Mutating a nanobody against a bacterial CDGSH iron-binding domain

The target was a bacterial iron-binding zinc finger protein of the CDGSH type, or possibly one domain of it. The site was mostly loops, including the N-terminal stretch, flanked by a short helix and two strand residues. The binder was a nanobody, numbered here sequentially along the chain rather than by an antibody scheme.

Target sequence: MTEPVIAQKKPIIVELEAGKEYWWCACGRSKTQPFCDGSHQGTGIEPLCFREEKGGKRGMCCCKHTATPPYCDGTHKTLGD

Starting nanobody: EVQLQESGGGLVQAGGSLRLSCAASGSSISDARLGWYRQAPGKQREVVAVILIYGHTNYVDSVKGRFTISRDNAKNTVYLQMNSLKPEDTAVYYCNVLRLYRGIKSEWGKGTLVTVSS

Predicted starting complex, target first:
Amino acid sequence: MTEPVIAQKKPIIVELEAGKEYWWCACGRSKTQPFCDGSHQGTGIEPLCFREEKGGKRGMCCCKHTATPPYCDGTHKTLGD
Amino acid sequence: EVQLQESGGGLVQAGGSLRLSCAASGSSISDARLGWYRQAPGKQREVVAVILIYGHTNYVDSVKGRFTISRDNAKNTVYLQMNSLKPEDTAVYYCNVLRLYRGIKSEWGKGTLVTVSS
Repeated sequence: MTEPVIAQKKPIIVELEAGKEYWWCACGRSKTQPFCDGSHQGTGIEPLCFREEKGGKRGMCCCKHTATPPYCDGTHKTLGD
Repeated sequence: EVQLQESGGGLVQAGGSLRLSCAASGSSISDARLGWYRQAPGKQREVVAVILIYGHTNYVDSVKGRFTISRDNAKNTVYLQMNSLKPEDTAVYYCNVLRLYRGIKSEWGKGTLVTVSS
């Protein structure tokens, strides 16, 4: 089993469009954080597909240990500054 | 699917200690990152500590040196040892299981109340 890579210790704030689907990088290896670029292949960790319902700014997890994927819940704070 | 039940909460004086347990049933926790979270009245649930699949631990600054997370995969249980408790630690404490393999799943226990009186 492979641990996800911590892509960064803070969320990335993105503007999401209502009704649009996105693929969140769960493995942490993507070069286009917070979203998948295919680098998950071979890790056993697949991206998470989700649909943005209302639109607006969202804090997306980049530490990959959030308890509310794909959204930041502050778990990155265990990593320090 | 995993079912989680916390225990060990209660009323304690400031400076005291409690040990929380979270027993899992329905599936093994051995492939999961485990965590303790807490929610004080009127506040958002916040992270306290996490323990990774292979045992590495991380803590928020406010609990470092006072709290210790541990896991016992053979007993399918995660623990939180809380020492030097402060009134600010008063909250409902929840355990969390996060799996990223075989589909992303995040599952929560029902919570156990910890009250620290001054």

The structures and binding effects below, however plausible, were computed and never measured. Each candidate was made from the best design so far, the template, and compared with it.

In the starting model, the binder's CDR1 and CDR2 met the target's M1, E3 and H65, with CDR2 also reaching the helix at T78 and L79. CDR3 ran from the target's N-terminus across G44 and I45 to W24, L48 and P69. The binder's framework residues Y37, V47 and W108 covered the target's A67, T75 and T78.

The complex with the binder bearing R33Y/Y101I was likely looser than with the template. In CDR1, R33 had lain against the target's H65 and hydrogen-bonded to its backbone. In CDR3, Y101 had touched the target's M1, T2, G44 and I45 and bonded to the T2 backbone. Both bonds were at risk, but the candidate could not be placed reliably, and this pair alone could not apportion the loss.

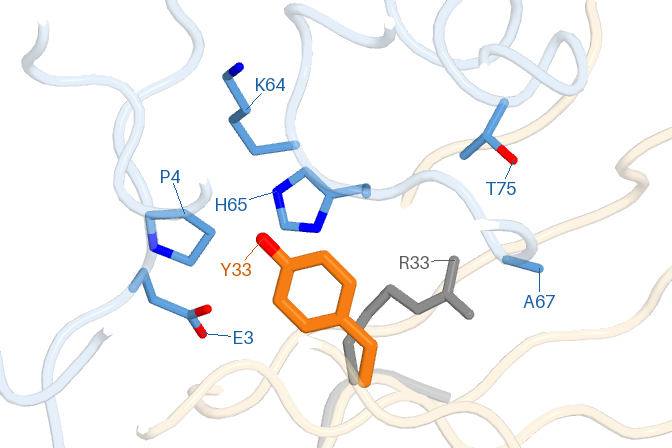
R33Y laid onto the template's pose near the target's H65, A67 and T75, with the old side chain gray, the new one orange and target residues blue. These views use one predicted model apiece and draw its polar contacts as dashes; some don't hold up in repeat predictions, and the text doesn't count them.

Introducing I104L in CDR3 gave a predicted decline in binding. I104 had rested on a hydrophobic patch formed by the target's W24, A26, L48 and P69. Leucine is just as greasy but branches one carbon farther out, so shape may have mattered here, although no dependable pose showed how.

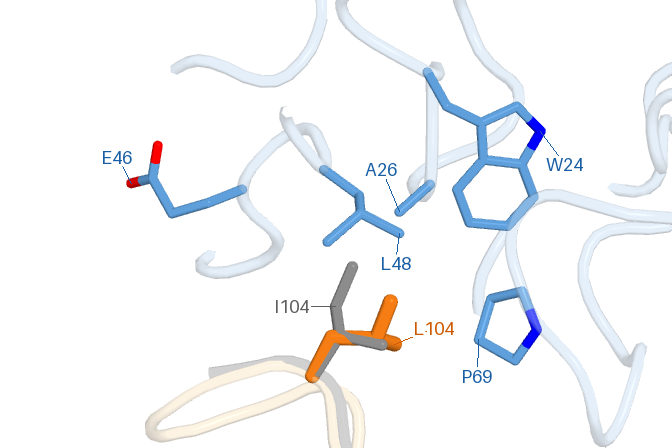
I104L beside the target's W24, A26, L48 and P69.

The sequence containing N96A was predicted to bind much more loosely, and its placement was uncertain. N96, at the base of CDR3, had only grazed the target's A67, too little contact to explain the loss. Perhaps its amide supported the loop from within the binder.

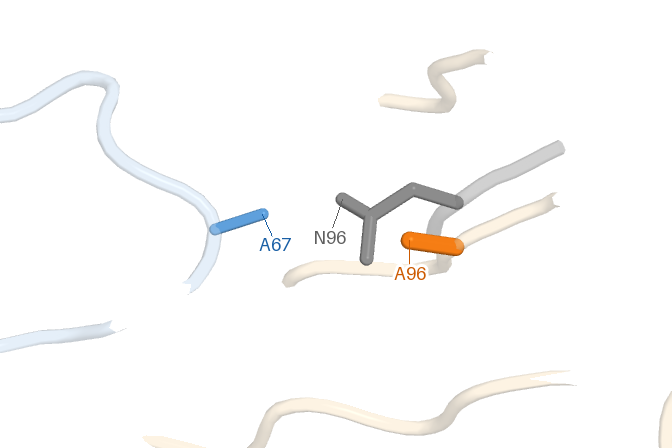
N96A next to the target's A67.

With Y54F in CDR2, the complex was likely about as tight as before. Losing the hydroxyl removed a hydrogen bond to the backbone of the target's M1, but the ring still lay against M1 and E3. The F54 backbone bonded to E3, and the binder's I53 picked up M1. The hydroxyl seemed dispensable, and the template stayed as it was.

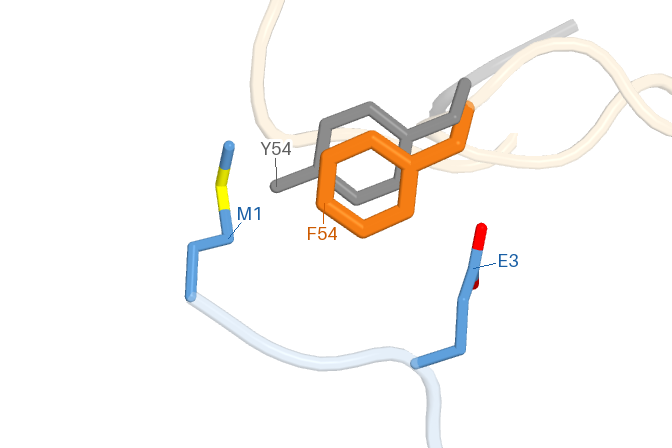
Y54F with the target's M1 and E3.

Introducing I53D brought a steep decline in predicted binding. This CDR2 isoleucine had leaned on the target's E3 while its backbone hydrogen-bonded to that residue. No trustworthy pose emerged, but aspartate would have replaced a nonpolar contact with one carboxylate beside another, a likely source of repulsion.

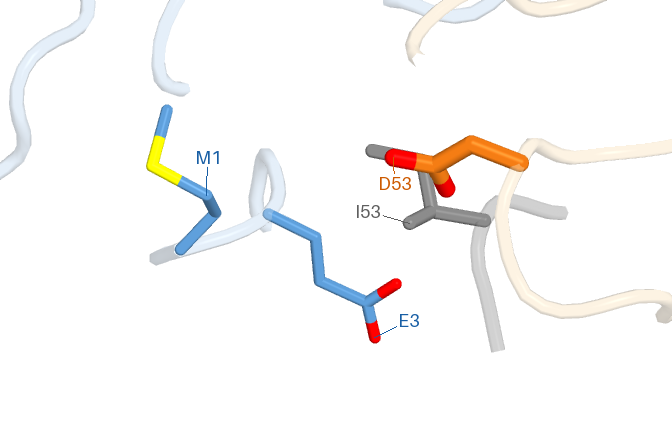
I53D near the target's M1 and E3.

The sequence containing R33Y alone bound far more loosely in the prediction and could not be positioned with confidence. A rigid ring presumably could not reproduce the way arginine both lay along the target's H65 and bonded to its backbone. Nothing in the contacts explained why the earlier pairing with Y101I had been less damaging.

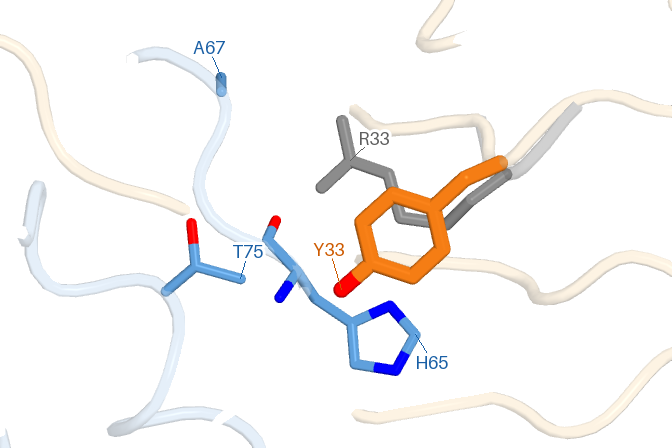
R33Y laid onto the template's pose, with the target's H65, A67 and T75.

The complex bearing Y59E/Y101R was likely looser than the template's. In CDR2, Y59 had only brushed the target's K77 and T78, whereas Y101 had spanned the target's N-terminus and its G44 and I45. Two aromatic residues became charged ones, and with no reliable geometry, either could have been responsible.

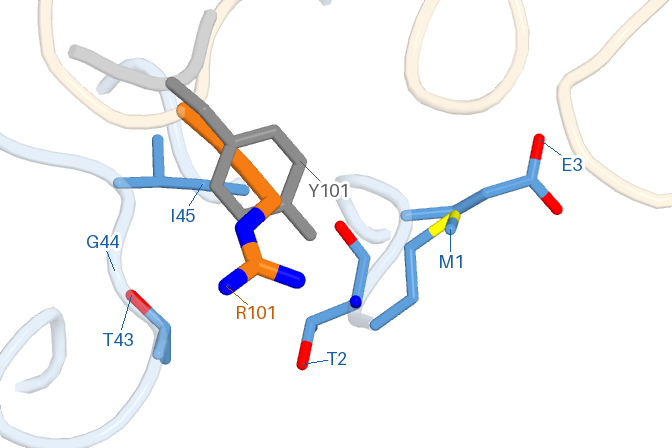
Y101R among the target's M1, T2, E3, G44 and I45.

With L52S, the result was a decline in computed binding. This CDR2 leucine had bridged the target's E3 and H65, two separate parts of the site. Serine was probably too short and polar to fill that space, though its model was too uncertain to tell.

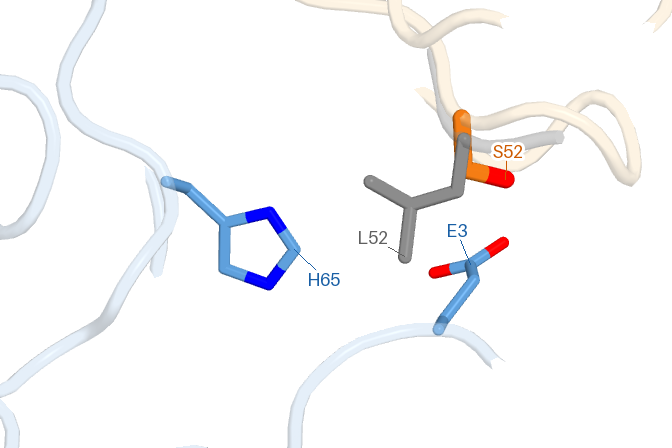
L52S with the target's E3 and H65.

The sequence containing N96F was expected to bind far more loosely, with no well-defined pose. Both a smaller and a larger nonpolar residue had now been costly at a position that scarcely met the target's A67. That suggested a need for asparagine's particular size or polarity, possibly to shape CDR3.

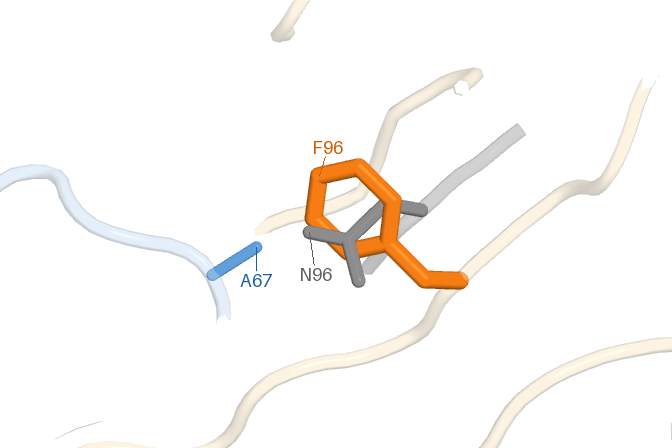
N96F beside the target's A67.

The complex bearing R33A was likely much looser than the template's. Alanine would have removed the side chain that reached the target's H65 without adding any bulk. The pose was unreliable, but the result argued that arginine contributed something of its own, and that crowding alone was unlikely to explain the tyrosine result.

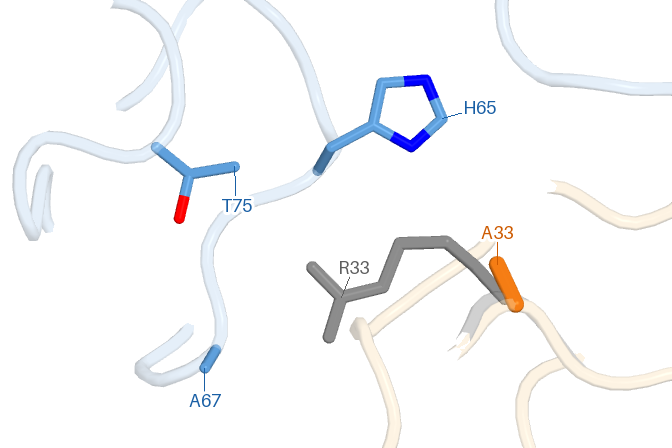
R33A laid onto the template's pose near the target's H65, A67 and T75.

Introducing R33I produced a large predicted drop in binding, again without a convincing placement. Isoleucine offered nonpolar surface but no side-chain donor for the backbone of the target's H65. Aromatic, small and branched replacements had all fared badly, consistent with a need for arginine's reach and hydrogen bonding, or perhaps its charge.

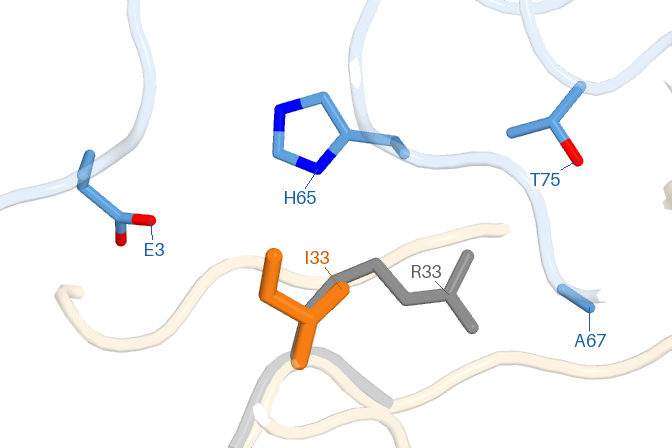
R33I laid onto the template's pose, with the target's E3, H65, A67 and T75.

The sequence containing D31M/Y101H was predicted to bind more loosely. D31 in CDR1 had touched the target's M1, and histidine at 101 kept a ring but shortened its reach toward the target's N-terminus. The new contacts could not be resolved. All three Y101 substitutions had come with a second mutation, so the case for tyrosine was only suggestive.

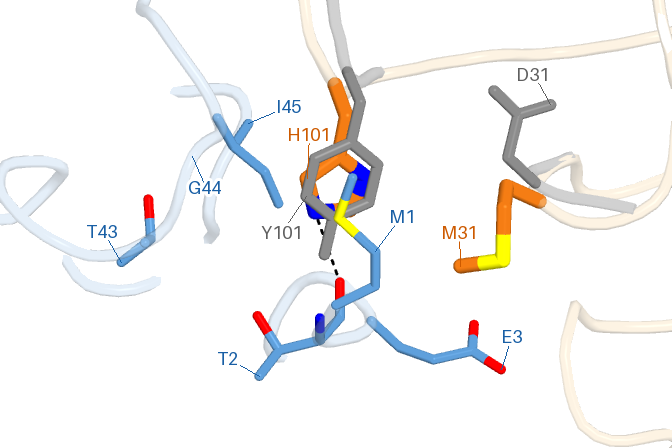
Y101H and D31M with the target's M1, T2, E3, G44 and I45.

The complex bearing S30V/I104V was likely tighter, and this candidate became the template. Position 30 in CDR1 barely reached the target's M1 as either residue. V104 gave up the target's A26 but kept W24, L48 and P69, and the binder's S106 gained contact with P69. Valine retains the beta branch that leucine lacks and may have let the loop settle closer, but the two mutations were never separated.

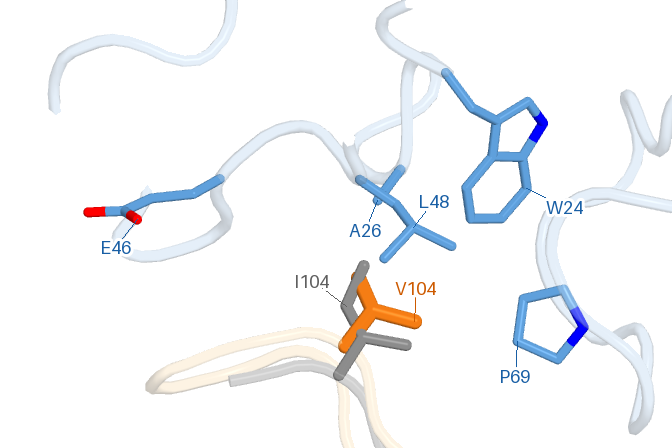
I104V against the target's W24, A26, L48 and P69.

Introducing N58G gave a large improvement in predicted binding and was carried forward. In CDR2, N58 had pressed against the target's T78. Glycine hardly touched it, but the neighboring binder residue Y59 now made a backbone-to-backbone hydrogen bond with T78. Removing the side chain may have let the main chain approach the helix more comfortably.

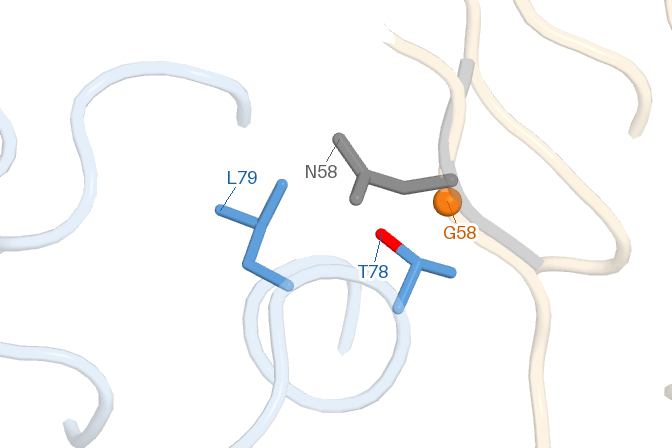
N58G beside the target's T78 and L79.

The sequence containing Y54S was modelled as binding more tightly and became the next template. The tyrosine's packing on the target's M1 and E3 and its bond to M1 disappeared. Serine kept the backbone bond to E3 and added a side-chain bond, as suits a small hydroxyl beside a carboxylate. The binder's I53 gained the target's T2, and its R102 formed a backbone bond with the target's G44. These gains apparently outweighed losing the binder's D31 contact with M1, its Y101 bond to T2 and its Y59 bond to T78. That Y59 bond was evidently not essential.

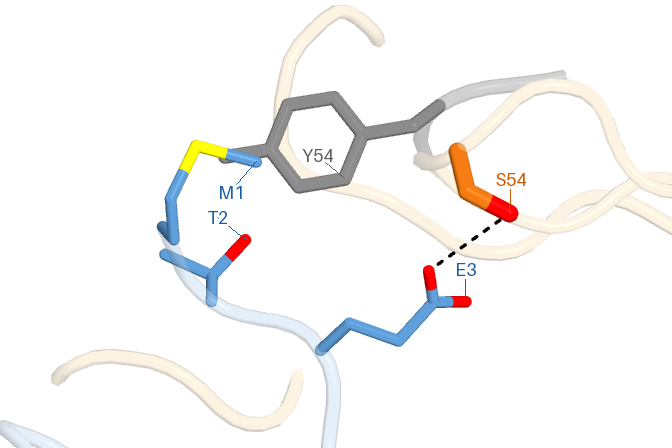
Y54S with the target's M1, T2 and E3.

With V50I/G58H, both in CDR2, the complex was likely looser than the template's. Each replaced a glancing contact with a fuller one, I50 on the target's H65 and T75, and H58 on its T78 and L79. The binder's D31 and Y101 also regained contacts. However, its L52 lost the target's H65, I53 lost T2, and R102 lost the bond to G44. Added bulk at either position may have shifted the binder off a better fit.

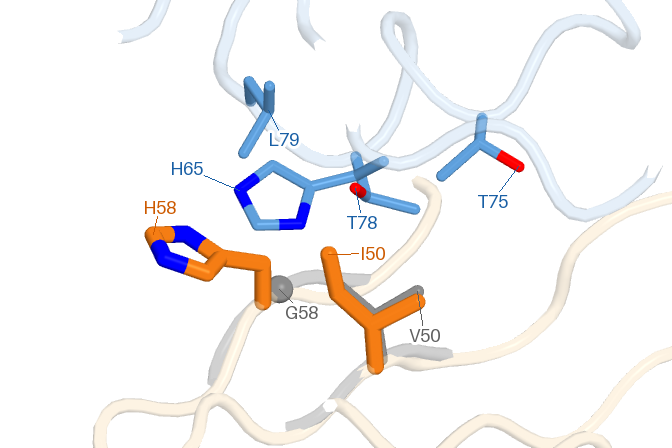
V50I and G58H facing the target's H65, T75, T78 and L79.

Introducing S54Y/R102E led to a sharp decline in predicted binding. Tyrosine recovered its bond to the target's M1 backbone but lost both of serine's bonds to E3, while E102 in CDR3 only skimmed the target's G44. The binder's D31 and Y101 returned to their older N-terminal contacts, and I53 left the target's T2. Undoing a favorable mutation probably cost something, and the charge reversal may have added to it.

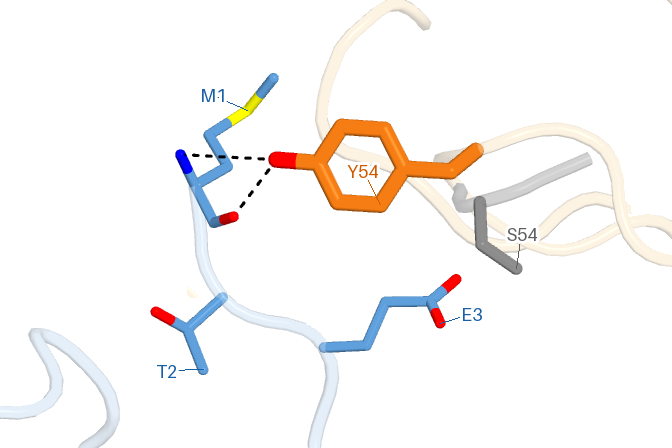
S54Y near the target's M1, T2 and E3.

The sequence containing R102N was predicted to bind more loosely. The backbone bond to the target's G44 was lost, as were the binder's S54 side-chain bond to E3 and I53 contact with T2, although D31 and Y101 regained contacts. Since the G44 bond used only main-chain atoms, arginine probably helped indirectly, through loop conformation or charge, which would fit the glutamate result too.

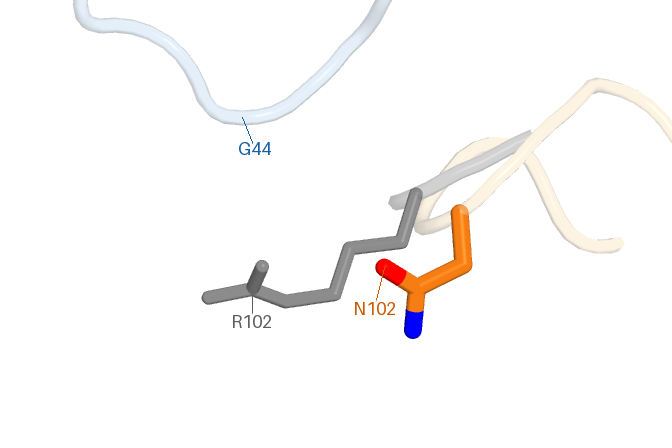
R102N next to the target's G44.

The best design overall carried S30V/Y54S/N58G/I104V. It was predicted to bind far better than the starting nanobody, and its interface was modelled with confidence.

Final nanobody: EVQLQESGGGLVQAGGSLRLSCAASGSSIVDARLGWYRQAPGKQREVVAVILISGHTGYVDSVKGRFTISRDNAKNTVYLQMNSLKPEDTAVYYCNVLRLYRGVKSEWGKGTLVTVSS

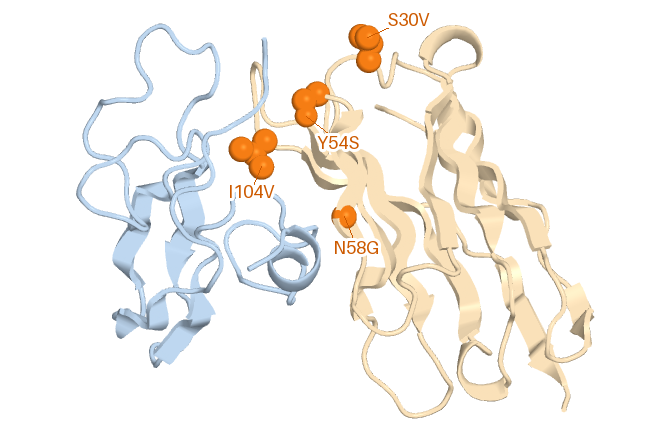
The whole final complex, with the target pale blue, the binder pale orange and the side chains that differ from the start as orange spheres.

Taken together, the predictions favored a binder with arginine at 33 to engage the target's H65, nonpolar L52 and I53 against the target's E3, and a small hydroxyl at 54 to hydrogen-bond with that glutamate. Glycine was favored at 58, beside the target's helix. In CDR3 they favored N96, R102 with its backbone on the target's G44, and a beta-branched residue at 104 over the target's W24, L48 and P69, with Y101 more tentatively supported. The binder's Y37, V47, L98, L100, S106 and W108 also carried the modelled interface but were never varied.

The predictions argued against replacing the binder's R33, N96 or R102, placing an acid at 53, shrinking L52 to serine, using leucine at 104, or enlarging 50 and 58 together. Extra packing did not reliably help, and every step that improved predicted binding included a move to a smaller side chain.